Mutating a nanobody against an Oscillospiraceae sporulation protein

Target, a sporulation protein from an Oscillospiraceae bacterium, possibly one domain of it: MRQKSDLLARAIRYLDIPREALPGGFGITVSGQSSMTVRGCRRILHYSAERIRLLLGGKRALSICGRGLVCTVFEGGQATVEGLIETIGFEEVKRDAP

Starting nanobody: QVQLQESGGGLVQAGDSLRLSCAASGRTSSIYAMGWFRQAPGKEREFVAGIFWGADFTHYADFVKGRFTISRDNVKNTVYLQMNSLKPEDTAVYYCAASVGDVDLSRSGNYDYWGQGTQVTVSS

Predicted starting complex, target first:
Amino acid sequence: MRQKSDLLARAIRYLDIPREALPGGFGITVSGQSSMTVRGCRRILHYSAERIRLLLGGKRALSICGRGLVCTVFEGGQATVEGLIETIGFEEVKRDAP
Amino acid sequence: QVQLQESGGGLVQAGDSLRLSCAASGRTSSIYAMGWFRQAPGKEREFVAGIFWGADFTHYADFVKGRFTISRDNVKNTVYLQMNSLKPEDTAVYYCAASVGDVDLSRSGNYDYWGQGTQVTVSS
């Protein structure tokens, strides 16, 4: 279960909100299960064929899970992820102190 | 545990090239990313380059300006830093680092294991 209850359900609702109304300046476009463009991402936090995690504004991260995932574009505050996308969710960035 | 060993440092002249290597050993299957940092005398350690392990995604500090290239050899569990067009201001101890979790490649506090460093000295 995600740290916040119903984060996946809330992410679906945010995807229905017009992009110009989103605070923090991020937007997400998904084409089927094969391609996803994220606008307003700042850093990649995790990158593997099974999971790509992107830092959005603040301490919010976008977690993309699937198979054969590659980030084909990462520049200008935009990321394009291709592969078989299975799960998309919002998560809070954990503190990374050793 | 992961252990990192840098090599390839030395004294070169401005304009020369040098290739640093960092061999990882131990529980290397847990590594998700590796990076290079450097520290000149009297300065704070600063990010140079990073790479996610198992993918061709790299990130460079602005001062690199295309002069350095990070790469990996997963068979040898080794990451490289090819440094071209070296300048006297590149003089520093260069450290290799590895992360076994989520990492902003440019943040030193996100790395779990560190090498002992290799000296690079660039004379004018």

The target site comprises strand residues R42 to S48, R53, L55, C71 and F74, and loop residues G58, V93 and R95 to P98. Every structure and effect described here is computed rather than measured. Numbering is sequential along each chain, not by an antibody scheme. Each mutant is made from the running best binder and compared with it, beginning with the starting nanobody, which has no reliable pose.

Could F52L in CDR2 and D102Y in CDR3, whose starting contacts are unknown, boost binding?

Prediction: No, they likely reduce it. The pose remains uncertain, so contacts cannot explain why.

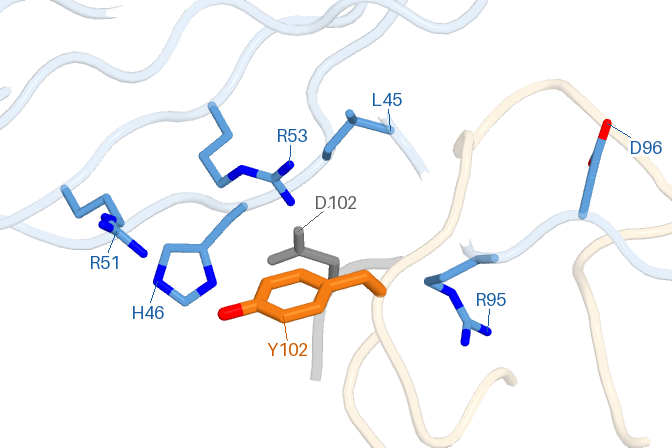
D102Y near target L45, R53 and R95, with the old side chain gray, the new one orange and target residues blue. The close-ups each come from a single predicted structure, whose polar contacts are dashed; only those that persist from model to model count as bonds in the text.

Would Y32V in CDR1, with D102E and S106D in CDR3, compromise the binder's hold?

Prediction: Yes, probably. Again there is no dependable pose to interpret, and the starting design stays.

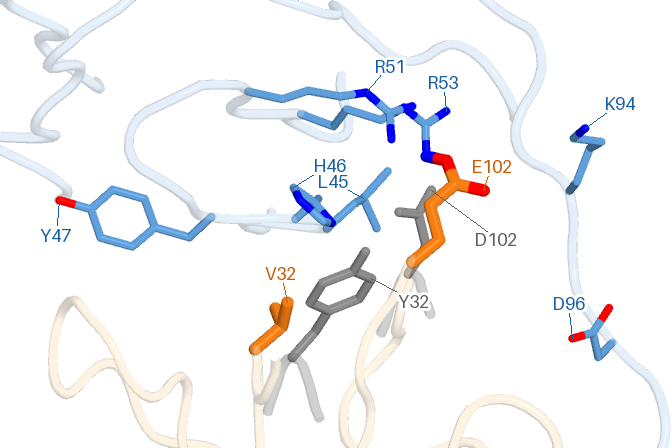
D102E and Y32V near target L45, H46, Y47 and R53.

Is the mutant combining Y32N, F57Y and S106E, one in each CDR, a gain, a loss or neutral for binding?

Prediction: Gain, and it becomes the running best. A credible pose appears, with binder N32 hydrogen bonding to target H46 and the backbone of L45 and Y47. Binder Y57 rests against target I44 and Y47, while binder E106 finds no lasting partner. The small amide may help align the nanobody on the strand, but no mutation can be credited alone.

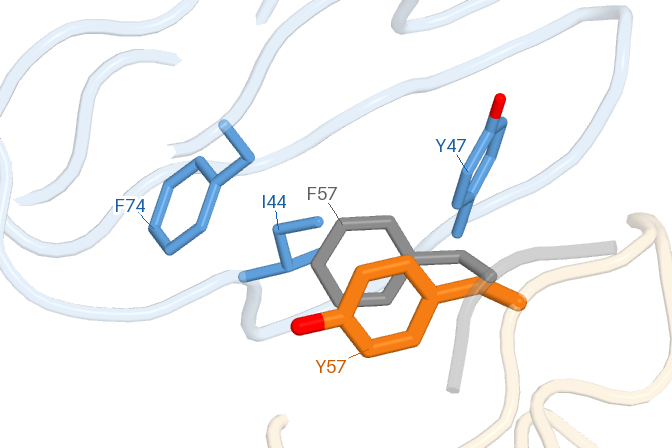
F57Y beside target I44, Y47 and F74.

Binder Y111 in CDR3 only grazes target R95. If we introduce Y111F, should we expect improvement?

Prediction: No, expect no meaningful change, so Y111 stays. Binder F111 makes no stable contact, though binder E106 gains a salt bridge to target R43. The hydroxyl seems dispensable.

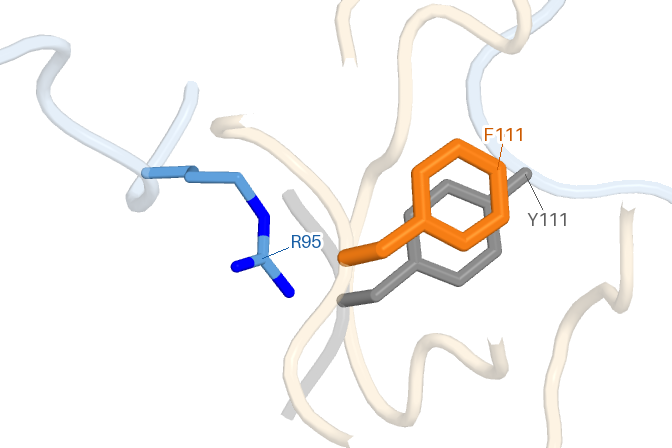
Y111F near target R95.

Binder G54 in CDR2 brushes target Y47, S48 and A49. In CDR3, V100 brushes target D96, and V103 shares a backbone hydrogen bond with target L45. How do G54T, V100I and V103E together change affinity?

Prediction: They probably lower it sharply, and no reliable pose remains. A charge beside hydrophobic target L45 may be costly, though any of the three could be responsible.

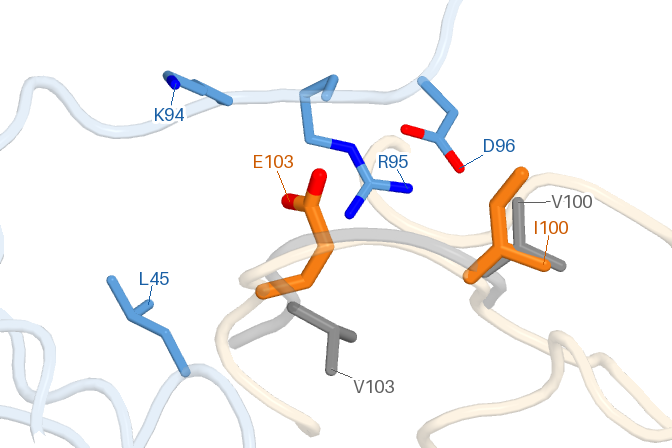
V103E and V100I laid onto the earlier pose, near target L45, R95 and D96.

Binder F52 lies against target I44, L45, H46 and Y47. Could F52L alone boost binding?

Prediction: No, it likely reduces binding. The leucine reaches only target I44, and binder Y57 loses target Y47. The broad aromatic ring probably covers this strand better.

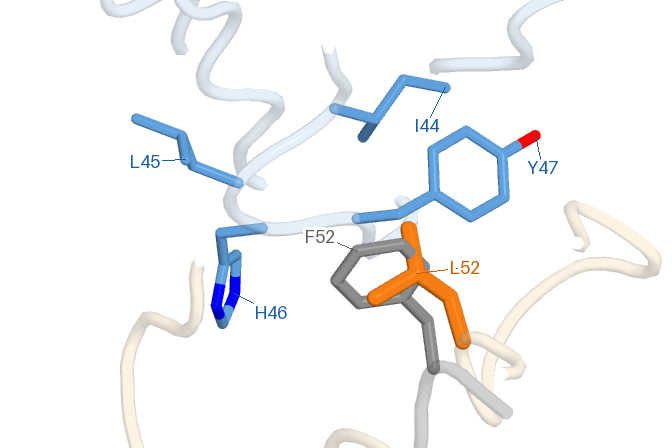
F52L beside target I44, L45, H46 and Y47.

Binder D102 forms a salt bridge with target R53, touches L45, and hydrogen bonds with K94 and R95. Would D102N compromise the hold?

Prediction: Yes, likely severely, and the pose becomes uncertain. Asparagine keeps the size but removes the charge, suggesting that the salt bridge is an anchor.

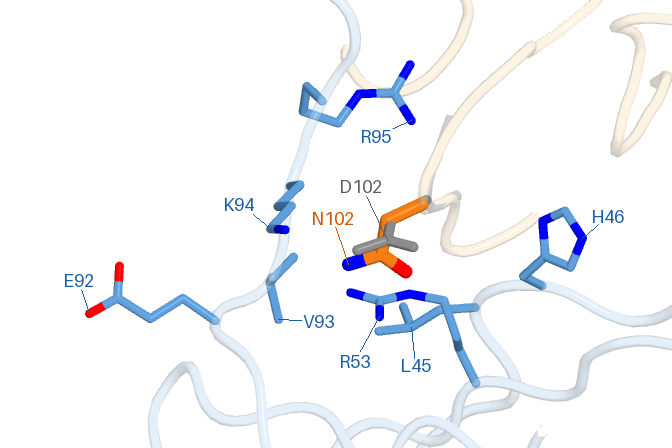
D102N laid onto the earlier pose, near target L45, R53, K94 and R95.

Binder G54 skims target Y47 to A49, and G101 in CDR3 skims target L45, R95 and D96. Is G54V with G101T a gain, a loss or neutral?

Prediction: Loss. Binder V54 now presses against target Y47 and S48, while binder T101 grazes target L45 and H46. These contacts do not explain the decline; lost glycine flexibility might.

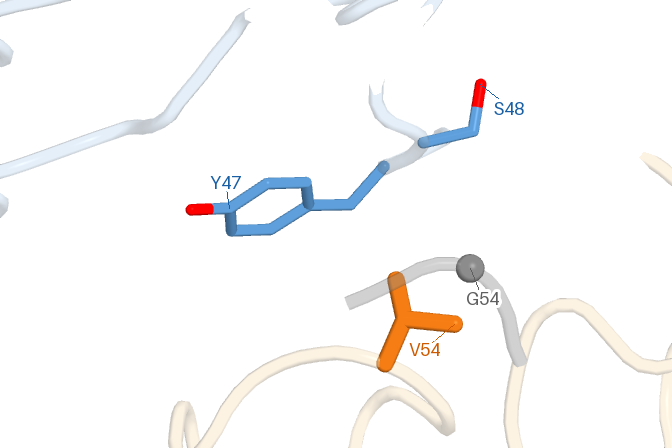
G54V beside target Y47 and S48.

Binder F52 covers target I44 to Y47, binder G54 sits near target Y47, and binder D102 pairs with target R53. If we introduce F52L, G54L and D102I, should the binder improve?

Prediction: No, expect a steep decline, with no trustworthy pose. F52L and removing the charge at 102 are each unfavorable alone, so this says little about G54L.

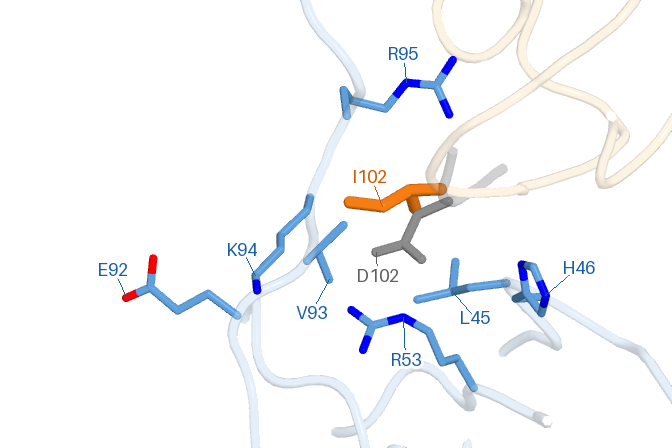
D102I laid onto the earlier pose, near target L45, R53 and R95.

Binder N32 hydrogen bonds to target H46 and the backbone of L45 and Y47. How does N32E change affinity?

Prediction: It probably lowers it. Glutamate keeps target H46 but loses both backbone bonds, plausibly because it is longer and lacks the amide's hydrogen bond donor.

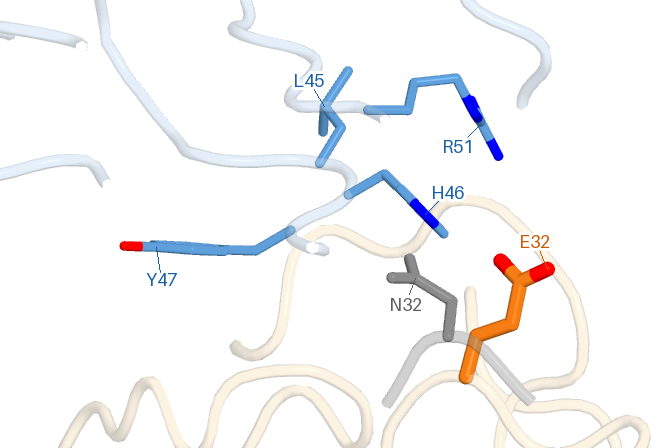
N32E beside target L45, H46 and Y47.

Binder D104 in CDR3 forms a salt bridge with target R43. Could D104Y boost binding?

Prediction: Yes, it likely does, and it joins the running best. The tyrosine lies against target R43 and L45, while binder E106 takes over the salt bridge. The ring seems to add nonpolar contact without leaving the arginine unpaired.

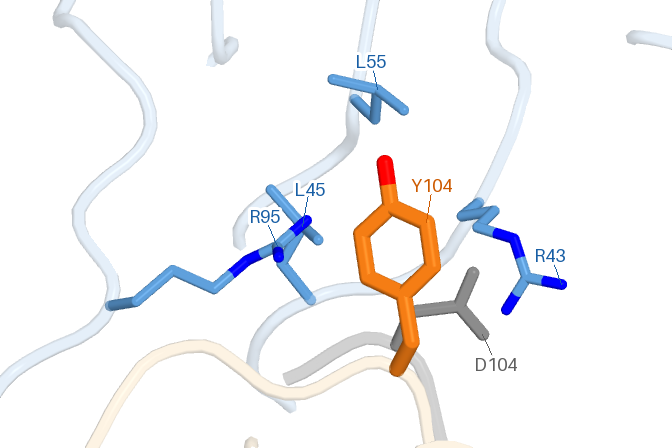
D104Y among target R43, L45, L55 and R95.

Binder A55 in CDR2 touches target Y47. Would A55I compromise the hold?

Prediction: Unlikely; the hold probably tightens, and A55I is carried forward. Isoleucine reaches target I44 as well as Y47, and binder Y104 adds target L55, V93 and D96. Fuller hydrophobic packing apparently outweighs the contacts lost between binder F52 and target Y47, and between binder D102 and target K94.

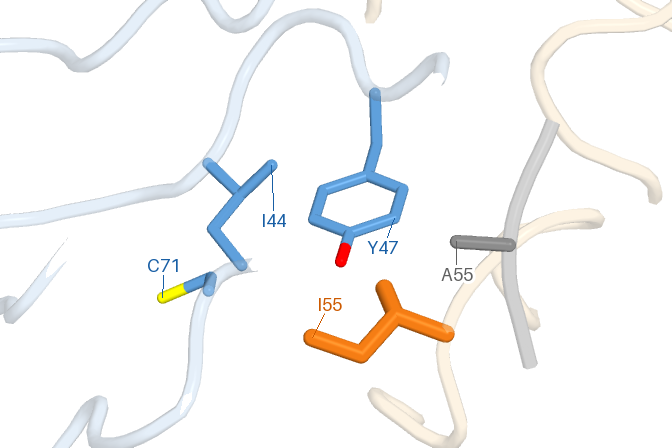
A55I near target I44, Y47 and C71.

Binder G54 lightly meets target Y47, and R107 in CDR3 leans on target A97 and P98. Is G54R with R107E a gain, a loss or neutral?

Prediction: Gain, and both are kept. Binder R54 lies along target Y47 and S48, and binder E107 retains target P98. New hydrogen bonds join binder S99 to target R95 and binder N110 to the backbone of target D96. A more acidic CDR3 may suit this arginine-rich site, but the two mutations' contributions cannot be separated.

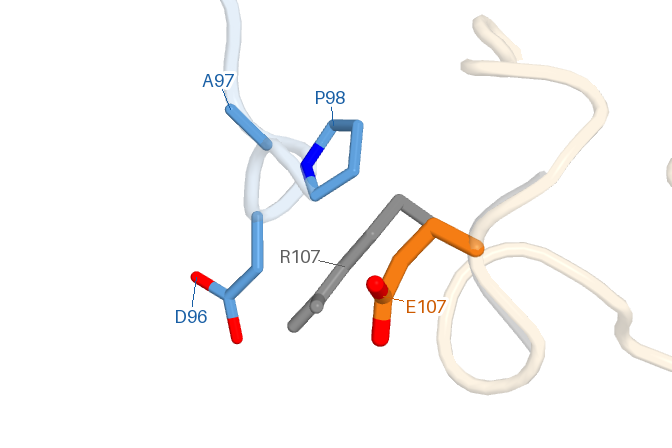
R107E near target D96, A97 and P98.

Binder V103 pairs backbone to backbone with target L45. If we introduce V103Y, should we expect improvement?

Prediction: No, expect a large decline. The tyrosine hardly meets target L45, and the backbone bond disappears, as does binder N32's bond to that residue. The bulky ring probably pushes the loop out of register.

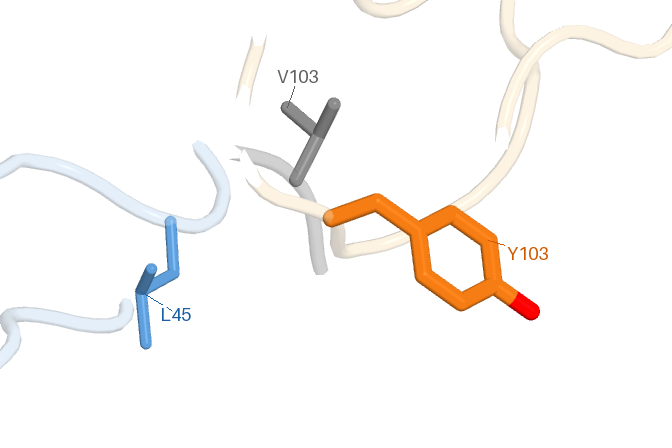
V103Y beside target L45.

Binder Y104 nestles among target R43, L45, L55, V93 and D96 to P98. How does Y104W change affinity?

Prediction: It probably lowers it. Tryptophan keeps the first four and adds target R95, but loses D96 to P98. The larger ring seems to fit the target's tail less well.

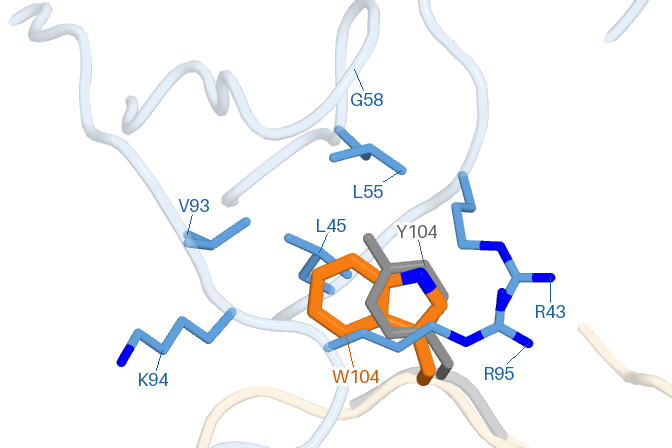
Y104W among target R43, L45, L55, V93 and R95.

In the running best, binder D102 still touches target L45, pairs with R53 and bonds through its own backbone to R95. Could D102N boost binding in this setting?

Prediction: No, it likely reduces binding greatly. A hydrogen bond to target R53 replaces the salt bridge, and binder Y104 loses target D96 and A97. A new salt bridge between binder E107 and target R95 apparently cannot compensate.

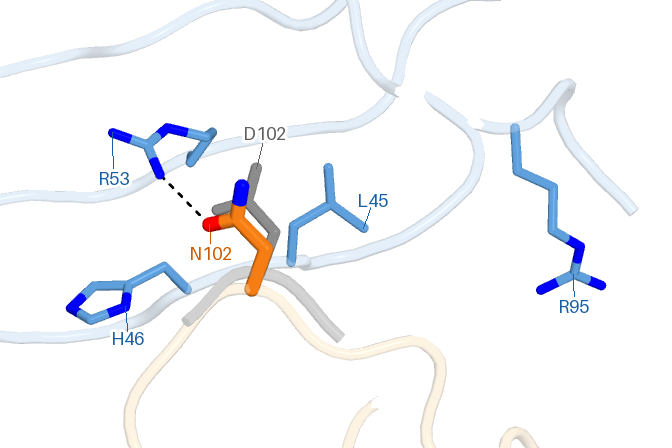
D102N beside target L45, H46, R53 and R95.

Would D102Y, replacing that same partner of target R53 with an aromatic ring, compromise the hold?

Prediction: Yes, likely by a wide margin, leaving no dependable pose. Loss of the charge is again the probable cause, perhaps compounded by crowding.

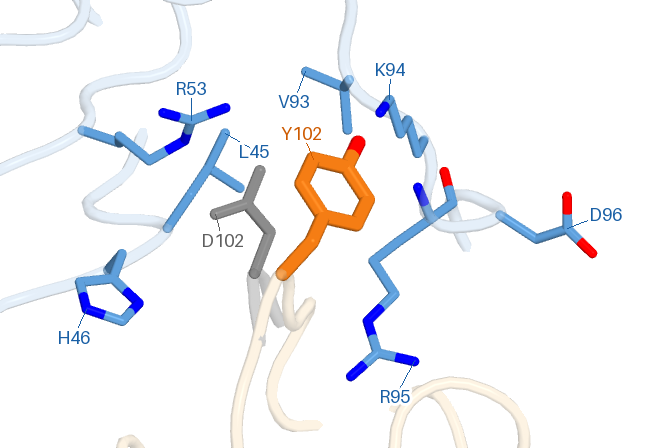
D102Y laid onto the earlier pose, near target L45, R53 and R95.

The best design overall carries Y32N, G54R, A55I, F57Y, D104Y, S106E and R107E. It has a confidently modelled interface and is predicted to bind far better than the start.

Final nanobody: QVQLQESGGGLVQAGDSLRLSCAASGRTSSINAMGWFRQAPGKEREFVAGIFWRIDYTHYADFVKGRFTISRDNVKNTVYLQMNSLKPEDTAVYYCAASVGDVYLEESGNYDYWGQGTQVTVSS

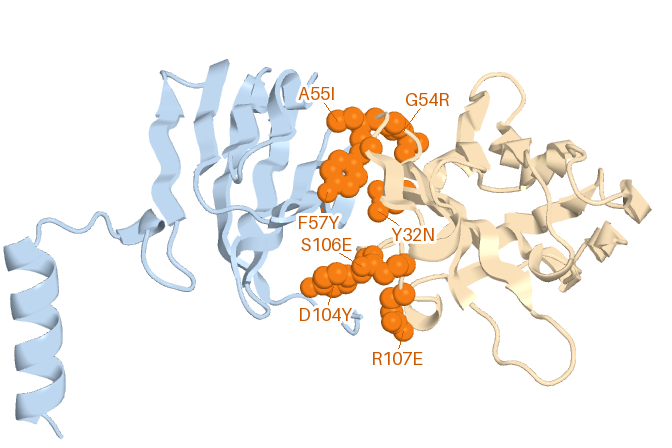
The final complex, with the target pale blue, the binder pale orange and side chains that differ from the start as orange spheres.

The predictions favor a binder that grips the target strand from I44 to Y47 by both backbone and side chains. On the binder, that means a short amide at 32, a compact valine at 103, and a CDR2 packing surface of F52, I55 and Y57, with room for arginine at 54.

In CDR3, they favor aspartate at 102 facing target R53, and tyrosine at 104 between target L45 and the tail. Binder E106 and D112 supply further acidic partners for target R43 and R95 respectively. The changes they disfavor are removing the charge at 102, putting a bulky ring at 103, enlarging 104 to tryptophan, trimming 52 to leucine and replacing the amide at 32 with glutamate.